A nanobody against an acidic patch of a DUF1508 protein

How can a binder grip a surface that mixes carboxylates with small, nonpolar residues? Acidic groups are well solvated and costly to bury without a partner, while alanine and glycine offer little side chain to hold. This was the problem posed by a site on a DUF1508 domain-containing protein from Burkholderiales. All structures and binding effects described here were computed, and none was measured in a laboratory.

Target sequence: MIVRFNIDPFEDGQFEYRVTHEGEDLFADAGLSGIEECIAAATDGLGRDAVAAEVAYKGIVSGTYALASLALVSAQIAEHALQTTTAIEEVSHTRDADS

Starting nanobody: QVQLQESGGGLVQAGGSLRLSCAASGGTSTLKAWAWFRQAPGKAREFAAGITGIFGKTDYEDSVKGRFTISRDNAKNTMYLQMNSLKPEDTAVYYCAAKRRGIKYAGDLEDIAEYWGKGTQVTVSS

Structure prediction before any mutation:
């Protein structure tokens, strides 16, 4: 089973996550301090039938990662998720400025 | 520092009812995943019922479906198990287990629970 980690900003500089499969919510939490903490908490709650997770930050997918990668390189995955979303947001602002 | 304490066990006749409680103390966070496991004499511990997370989704072992109802009170950081229509086969030590954050399957708390209670005896006489 491949799940999706849906990570979003939450109140006061905190973060929330929802773990989904085929559009259905499996579990979620809020009040986390960062994207990496969301990845770690979501990974820790996975069942044995999960093999990978797609990581999305603010609705923007940055990658799909095997369970071992989610555990070993969560900081790099979190940074990539942030950079991917930031880059897409920068493109949107550049287009608005050109118009 | 978080401690789980079961209560409500005892001796009951077949067809009777009991309500188990599992109260968490010593922590600042609401526990979001909860389960009851039970162990009959000479048998492996088995999953009975659980709550997976903030959505309140519940899981039950087939042998207890329709007879047992799990619930929680987040303000009291307490989980309950209402056991109706009790059978001699329900005789076991009942353990509560819990985790701060949600999980996909409540039965996985056997392996990944952060906290365990000491157990409460339930005895159902025929």
């Amino acid at each position: 089973m491949i799940v999706r980690f849906n990570i979003d900003p939450f109140e006061d500089g905190q973060f929330e996550y929802r773990v989904t499969h085929e559009g259905e919510d499996l579990f979620a939490d809020a009040g986390l301090s960062g994207i990496e903490e969301c990845i770690a908490a979501a990974t820790d709650g996975l069942g044995r039938d999960a093999v990978a997770a797609e990581v999305a930050y603010k609705g923007i997918v940055s990658g799909t990662y095997a369970l071992a990668s989610l555990a070993l390189v969560s900081a790099q995955i979190a940074e990539h998720a942030l950079q991917t979303t930031t880059a897409i947001e920068e493109v949107s602002h550049t287009r608005d400025a050109d118009s | 520092q978080v401690q789980l304490q079961e209560s409500g066990g005892g001796l009951v006749q077949a067809g009777g009812s009991l309500r188990l409680s599992c109260a968490a103390s010593g922590g600042t966070s609401t526990l979001k995943a909860w389960a009851w496991f039970r162990q009959a004499p000479g048998k492996a511990r088995e999953f009975a019922a659980g709550i997976t997370g903030i959505f309140g989704k519940t899981d039950y072992e087939d042998s207890v479906k329709g007879r047992f109802t799990i619930s929680r009170d987040n303000a009291k950081n307490t989980m309950y198990l209402q056991m109706n229509s009790l059978k001699p086969e329900d005789t076991a030590v009942y353990y509560c287990a819990a985790k701060r954050r949600g999980i996909k399957y409540a039965g996985d708390l056997e392996d990944i629970a952060e906290y365990w209670g000491k157990g409460t005896q339930v005895t159902v006489s025929s």

Residues are numbered sequentially along each chain, without an antibody numbering scheme, and substitutions are always in the nanobody.

The site included a target strand spanning D25 to A30, a helix carrying D44 and G45, and a loop with G47 and D49. Initially, the nanobody's K32 (CDR1) and R101 (CDR3) formed salt bridges with target D29, and K99 (CDR3) with target D44. In CDR2, I54 and F55 lay against the strand, while CDR3 residues I103 to Y105 reached the helix end and loop. Each step was compared with the working design, the best found up to then.

1. F55A, R101Y, I103L and D111G together were strongly disfavored by the calculation. F55 had covered target D25, F27 and A28, and R101 had paired with target D29, so the variant gave up both nonpolar surface and a positive charge. It could not be placed reliably, leaving the individual effects unknown.

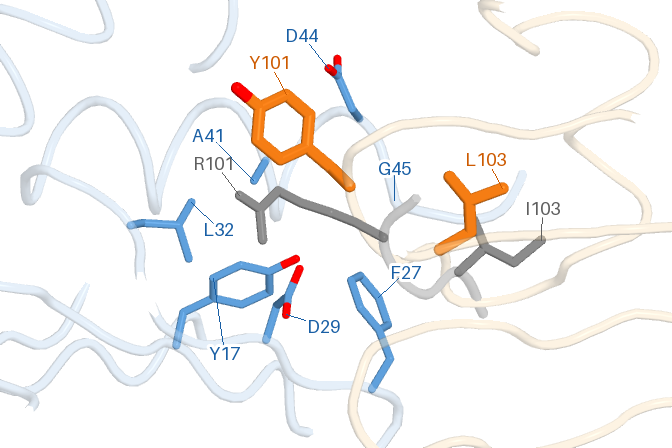
R101Y and I103L near target F27, D29 and G45, with old side chains in gray, new ones in orange and target residues in blue. In every panel, a dashed line is a polar contact in that particular model; the text counts only contacts that most of the models share.

2. With K32H, K99Q, R101Y and Y105L, predicted binding was much weaker. The first three replaced the cations paired with target D29 and D44, and leucine could not supply Y105's hydrogen bond to target D49. No dependable pose emerged, but the loss of charge complementarity was a plausible cause.

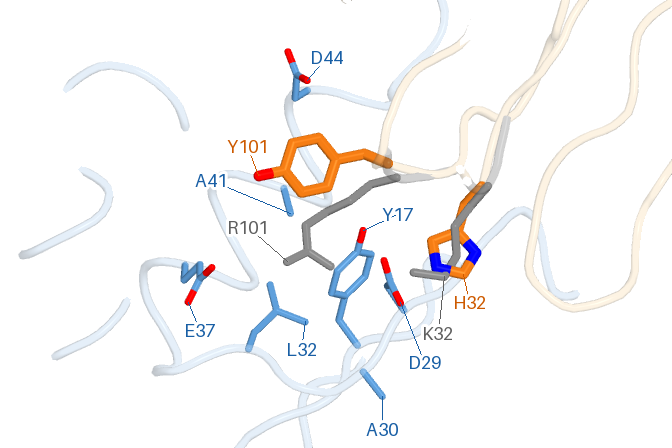
R101Y and K32H, laid onto the earlier pose, near target D29, A30 and D44.

3. K99R, G102P and K104Q were predicted to be highly beneficial and entered the working design. R99 kept the salt bridge to target D44, which R101 now joined after leaving target D29. Where glycine had only grazed the surface, P102 rested against target F27 and D29, perhaps also stiffening CDR3. Q104 gave up lysine's contact with target M1 but kept target L26 and the backbone hydrogen bond to G45. It added contacts with target F27, L46 and G47, including a hydrogen bond to the G47 backbone. The gain belonged to the three jointly.

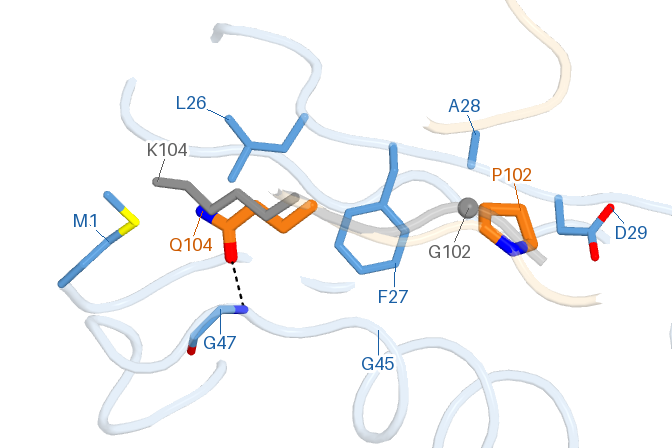
K104Q and G102P beside target L26, F27, D29, G45 and G47.

4. T52L, Y105G and D111E proved strongly deleterious in the prediction. Glycine lost Y105's contacts with target G47 and D49, hydrogen bond included, and R101 lost its bridge to target D44. E111 preserved a salt bridge to target R48, and position 52 had only brushed target L26, making the missing tyrosine the likeliest cause.

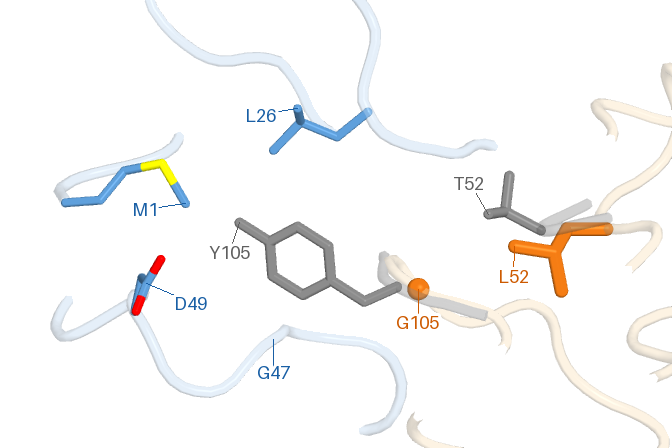
Y105G and T52L near target L26, G47 and D49.

5. The calculation heavily disfavored F55W, R101S, Q104S and D108A, and gave no trustworthy pose. Serine could not replace R101's charge at target D44 and was probably too short to span Q104's contacts from target L26 to G47. The extra bulk near target A28 and the loss of peripheral D108 could not be judged separately.

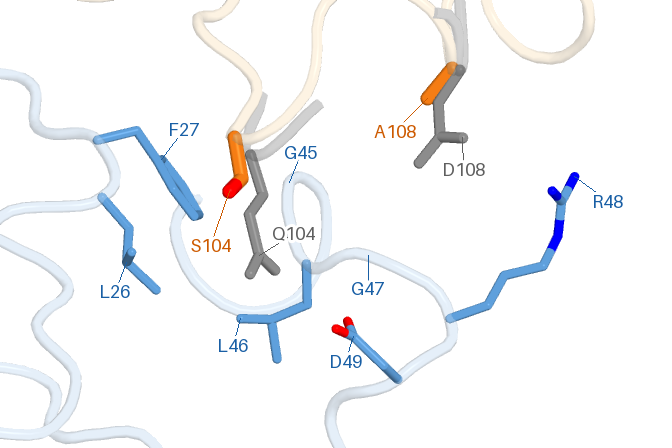
Q104S and D108A, laid onto the earlier pose, near target F27, G45, G47 and R48.

6. I103V with Y105T weakened predicted binding. Valine skimmed target F27 and G45 just as isoleucine had, whereas threonine lost the tyrosine's hold on target G47 and D49. A hydroxyl alone seemed insufficient without the ring to carry it to the loop.

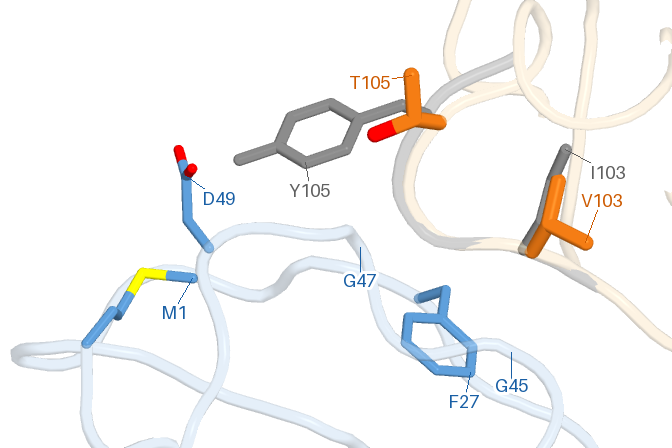
Y105T and I103V near target F27, G45, G47 and D49.

7. For K32N, I54P and D108K, predicted binding fell sharply, and the complex could not be modelled with confidence. Asparagine removed the charge facing target D29. Proline may have distorted CDR2 where I54 had leaned on target A28 and D29, and D108K reversed a charge close to target R48.

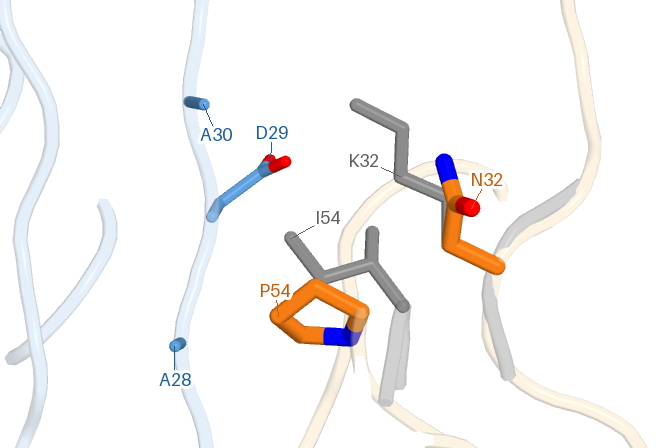
I54P and K32N, laid onto the earlier pose, beside target A28, D29 and A30.

8. F55I, P102L and Y105F were predicted to be very deleterious. They altered the shape presented to target A28, removed the proline against target F27 and D29, and deleted the hydroxyl available to target D49. With the pose uncertain, none could be singled out.

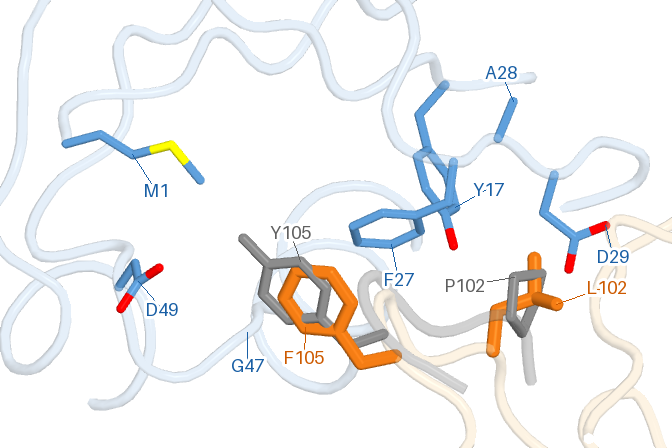
P102L and Y105F near target F27, D29, G47 and D49.

9. Combining I54F, K57H, P102Y and Q104F made predicted binding far weaker. K57 had been marginal, but the other three put aromatic rings at positions already in contact with the target strand. Crowding and the loss of glutamine's amide were possible explanations, though no reliable pose was available to check them.

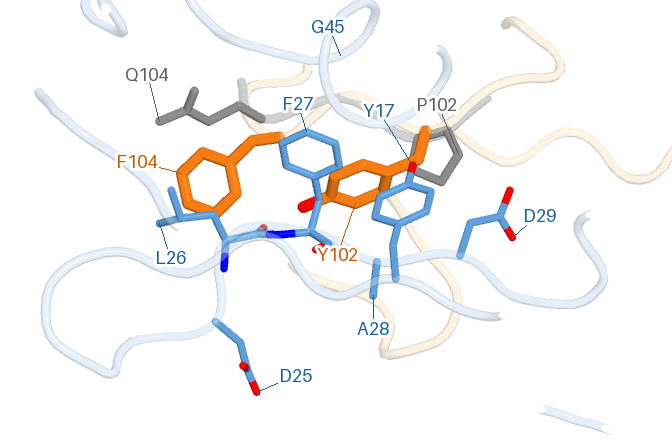
Q104F and P102Y, laid onto the earlier pose, near target L26, F27, D29 and G45.

10. K32R with R99K was predicted to be neutral and was not kept. Both positions retained their salt bridges, to target D29 and D44 respectively. I54 gained a backbone hydrogen bond to target A28, while R101 lost its bridge to target D44. Either cation appeared workable at each position, although opposing effects might have cancelled.

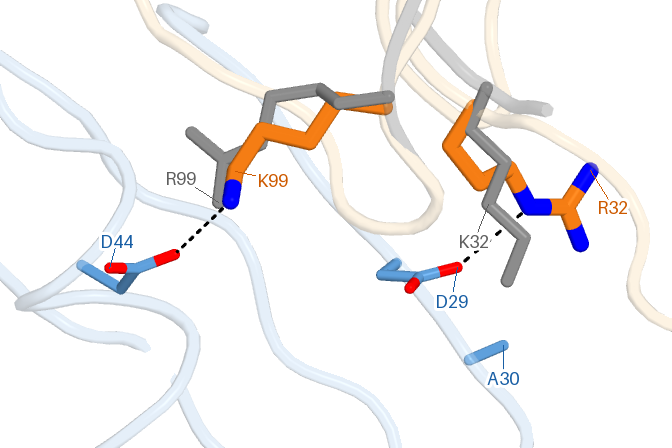
K32R and R99K beside target D29, A30 and D44.

11. K32M, T52V and R101M were disfavored by the calculation. M32 no longer engaged target D29, and M101 still touched target A41 but could not pair with D44. V52 stayed marginal, and F55 picked up target R18. Because methionine offers length without charge, the result suggested that the charges mattered.

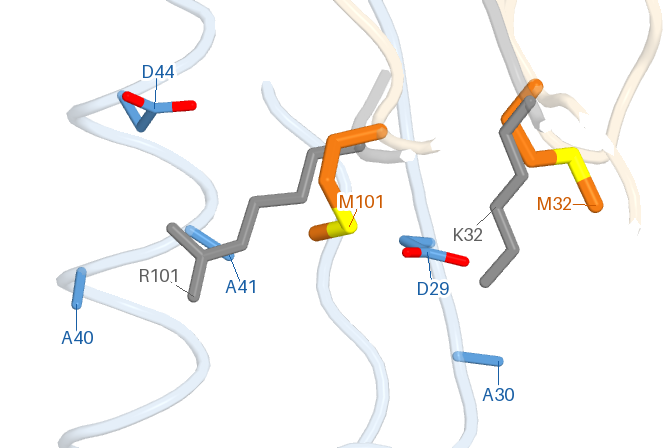
R101M and K32M near target D29, A41 and D44.

12. Predicted binding weakened with F55M and D108S. Methionine did not maintain the ring's contact with target A28, and serine lost aspartate's faint contacts with target G47 and R48. R101 also switched from target D44 to E37, so the cost may have been partly indirect.

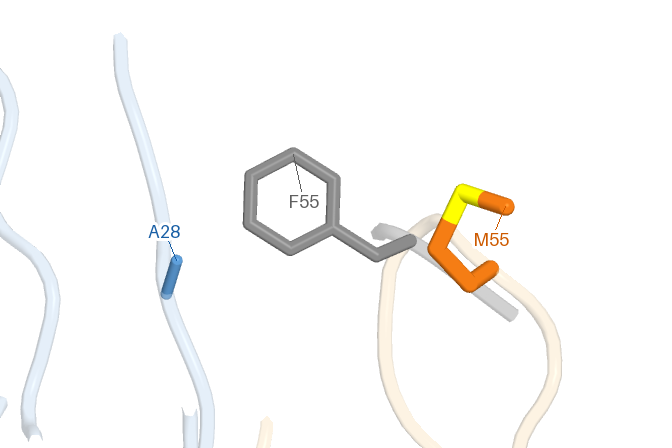
F55M beside target A28.

13. K32R and A106L were favored by the calculation and joined the working design. R32 kept the salt bridge to target D29. I54 gained contact with target A30 and a backbone hydrogen bond to A28, while Q104 lost some contact with target L46 and G47. Position 106 stayed off the target throughout. Unlike step 10, this variant paired R32 with R99, but an indirect contribution from leucine could not be excluded.

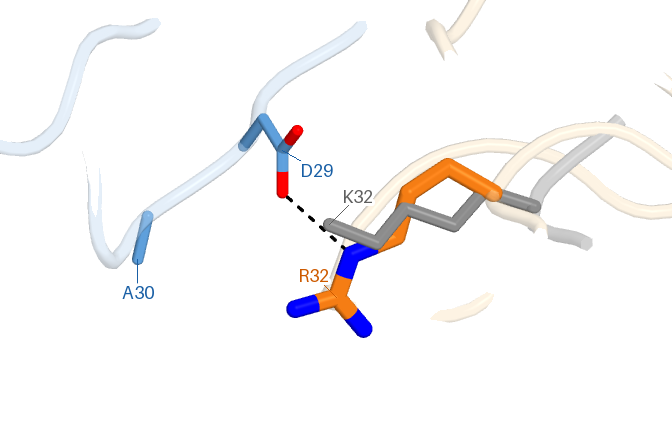
K32R beside target D29 and A30.

14. R32F and P102S were predicted to be strongly deleterious. Phenylalanine still touched target D29 but offered it no countercharge, and serine reached target F27 but not D29. R101 shifted toward target D29 and E37, forming salt bridges that evidently did not compensate. In CDR2, I54 and K57 each lost a hydrogen bond to the target strand's backbone.

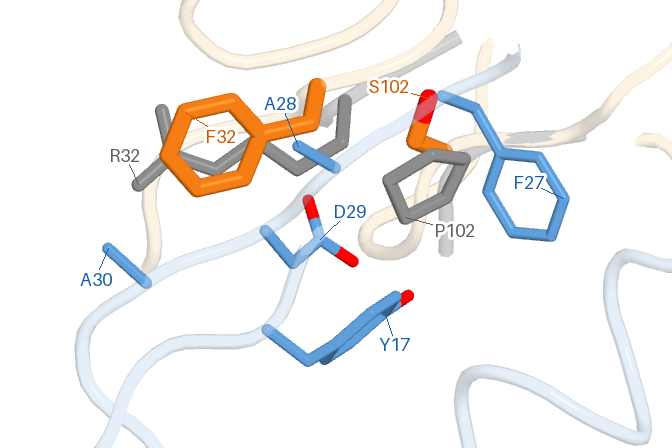
P102S and R32F near target F27, A28 and D29.

15. With G53I, F55L, I112T and E114D, predicted binding was stronger, and all four were carried forward. L55 contacted target D25, F27 and A28, where phenylalanine had by then held only A28. R99 added a hydrogen bond to the target D44 backbone, although I54 lost its gains from step 13. The other three new residues made no persistent target contact, so leucine's fit was the most visible explanation, though an unproven one.

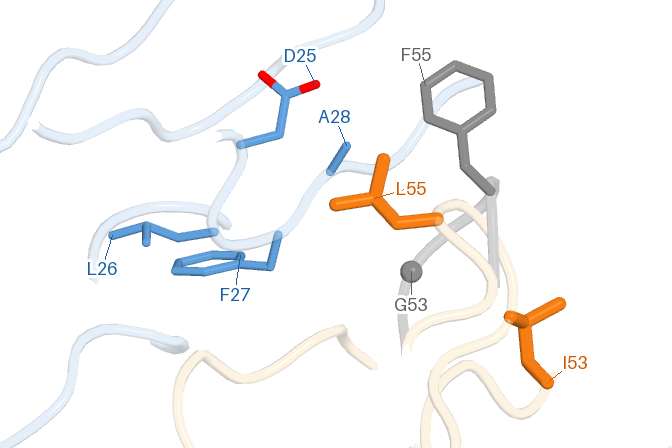
F55L and G53I near target D25, F27 and A28.

16. R32Y, L55M and D108S were heavily disfavored by the calculation. Tyrosine only grazed target D29, forfeiting the salt bridge. M55 lay along target D25 to F27, but both it and I54 lost target A28. S108 made no lasting contact, and R101 left target A41 and D44. A new hydrogen bond from K57 to the target L26 backbone apparently could not offset these losses.

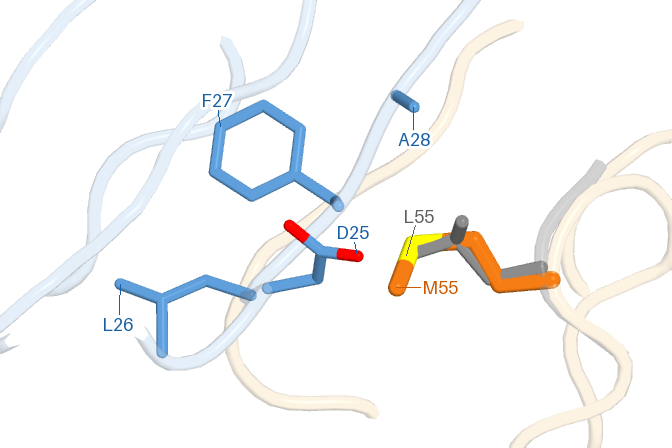
L55M along target D25, L26, F27 and A28.

17. R32F, R99H, P102V and Q104S left predicted binding much weaker, with no credible pose. Phenylalanine and a mostly neutral histidine were poor candidates to replace the arginines at target D29 and D44. The other substitutions changed both CDR3 residues that lay against target F27, which may have compounded the damage.

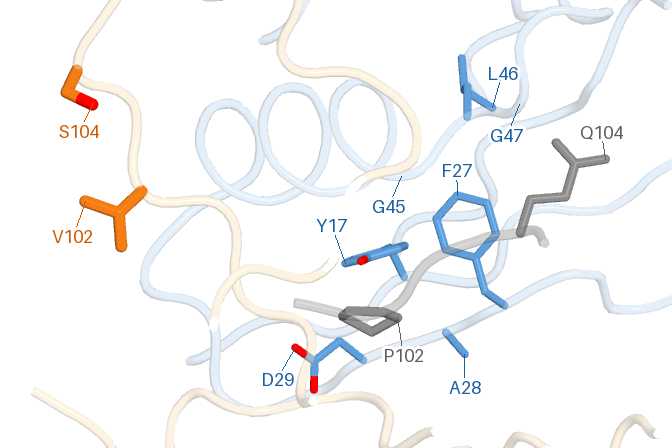
P102V and Q104S, laid onto the earlier pose, near target F27, D29, G45 and G47.

The best design came from step 15 and combined K32R, G53I, F55L, K99R, G102P, K104Q, A106L, I112T and E114D. Its interface was modelled with confidence, and its predicted binding was far stronger than that of the starting nanobody.

Final nanobody: QVQLQESGGGLVQAGGSLRLSCAASGGTSTLRAWAWFRQAPGKAREFAAGITIILGKTDYEDSVKGRFTISRDNAKNTMYLQMNSLKPEDTAVYYCAARRRPIQYLGDLEDTADYWGKGTQVTVSS

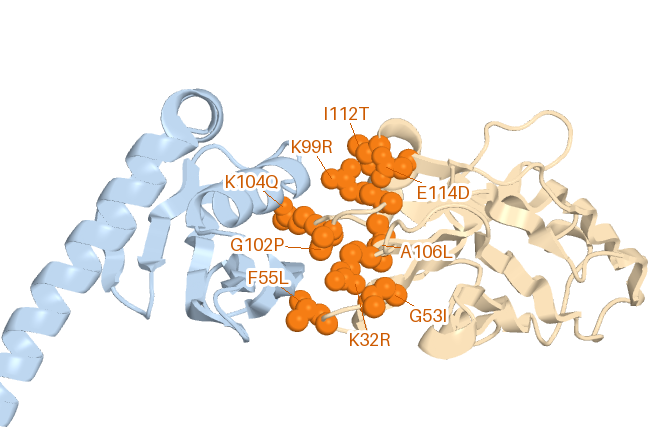
The final complex, with the target in pale blue, the nanobody in pale orange and side chains that differ from the start as orange spheres.

No substitution was tested alone, so the lessons rest on recurring patterns. The predictions favored long cations at nanobody positions 32, 99 and 101, with arginine at all three in the best design, one facing target D29 and two facing D44. Along the target strand they favored aliphatic I54 and L55, with a compact proline at 102 against target F27. Near the target's helix end and loop, they favored Q104, which hydrogen-bonded to the backbone at G45 and G47, and Y105, which had the reach and hydroxyl to meet D49.

The changes to avoid, by the same predictions, were removing any of those three positive charges, replacing Y105, and exchanging P102 or Q104 for serine or a bulky hydrophobic residue. Nonpolar character alone seemed insufficient at position 55, where variants carrying alanine, isoleucine, methionine or tryptophan were all disfavored.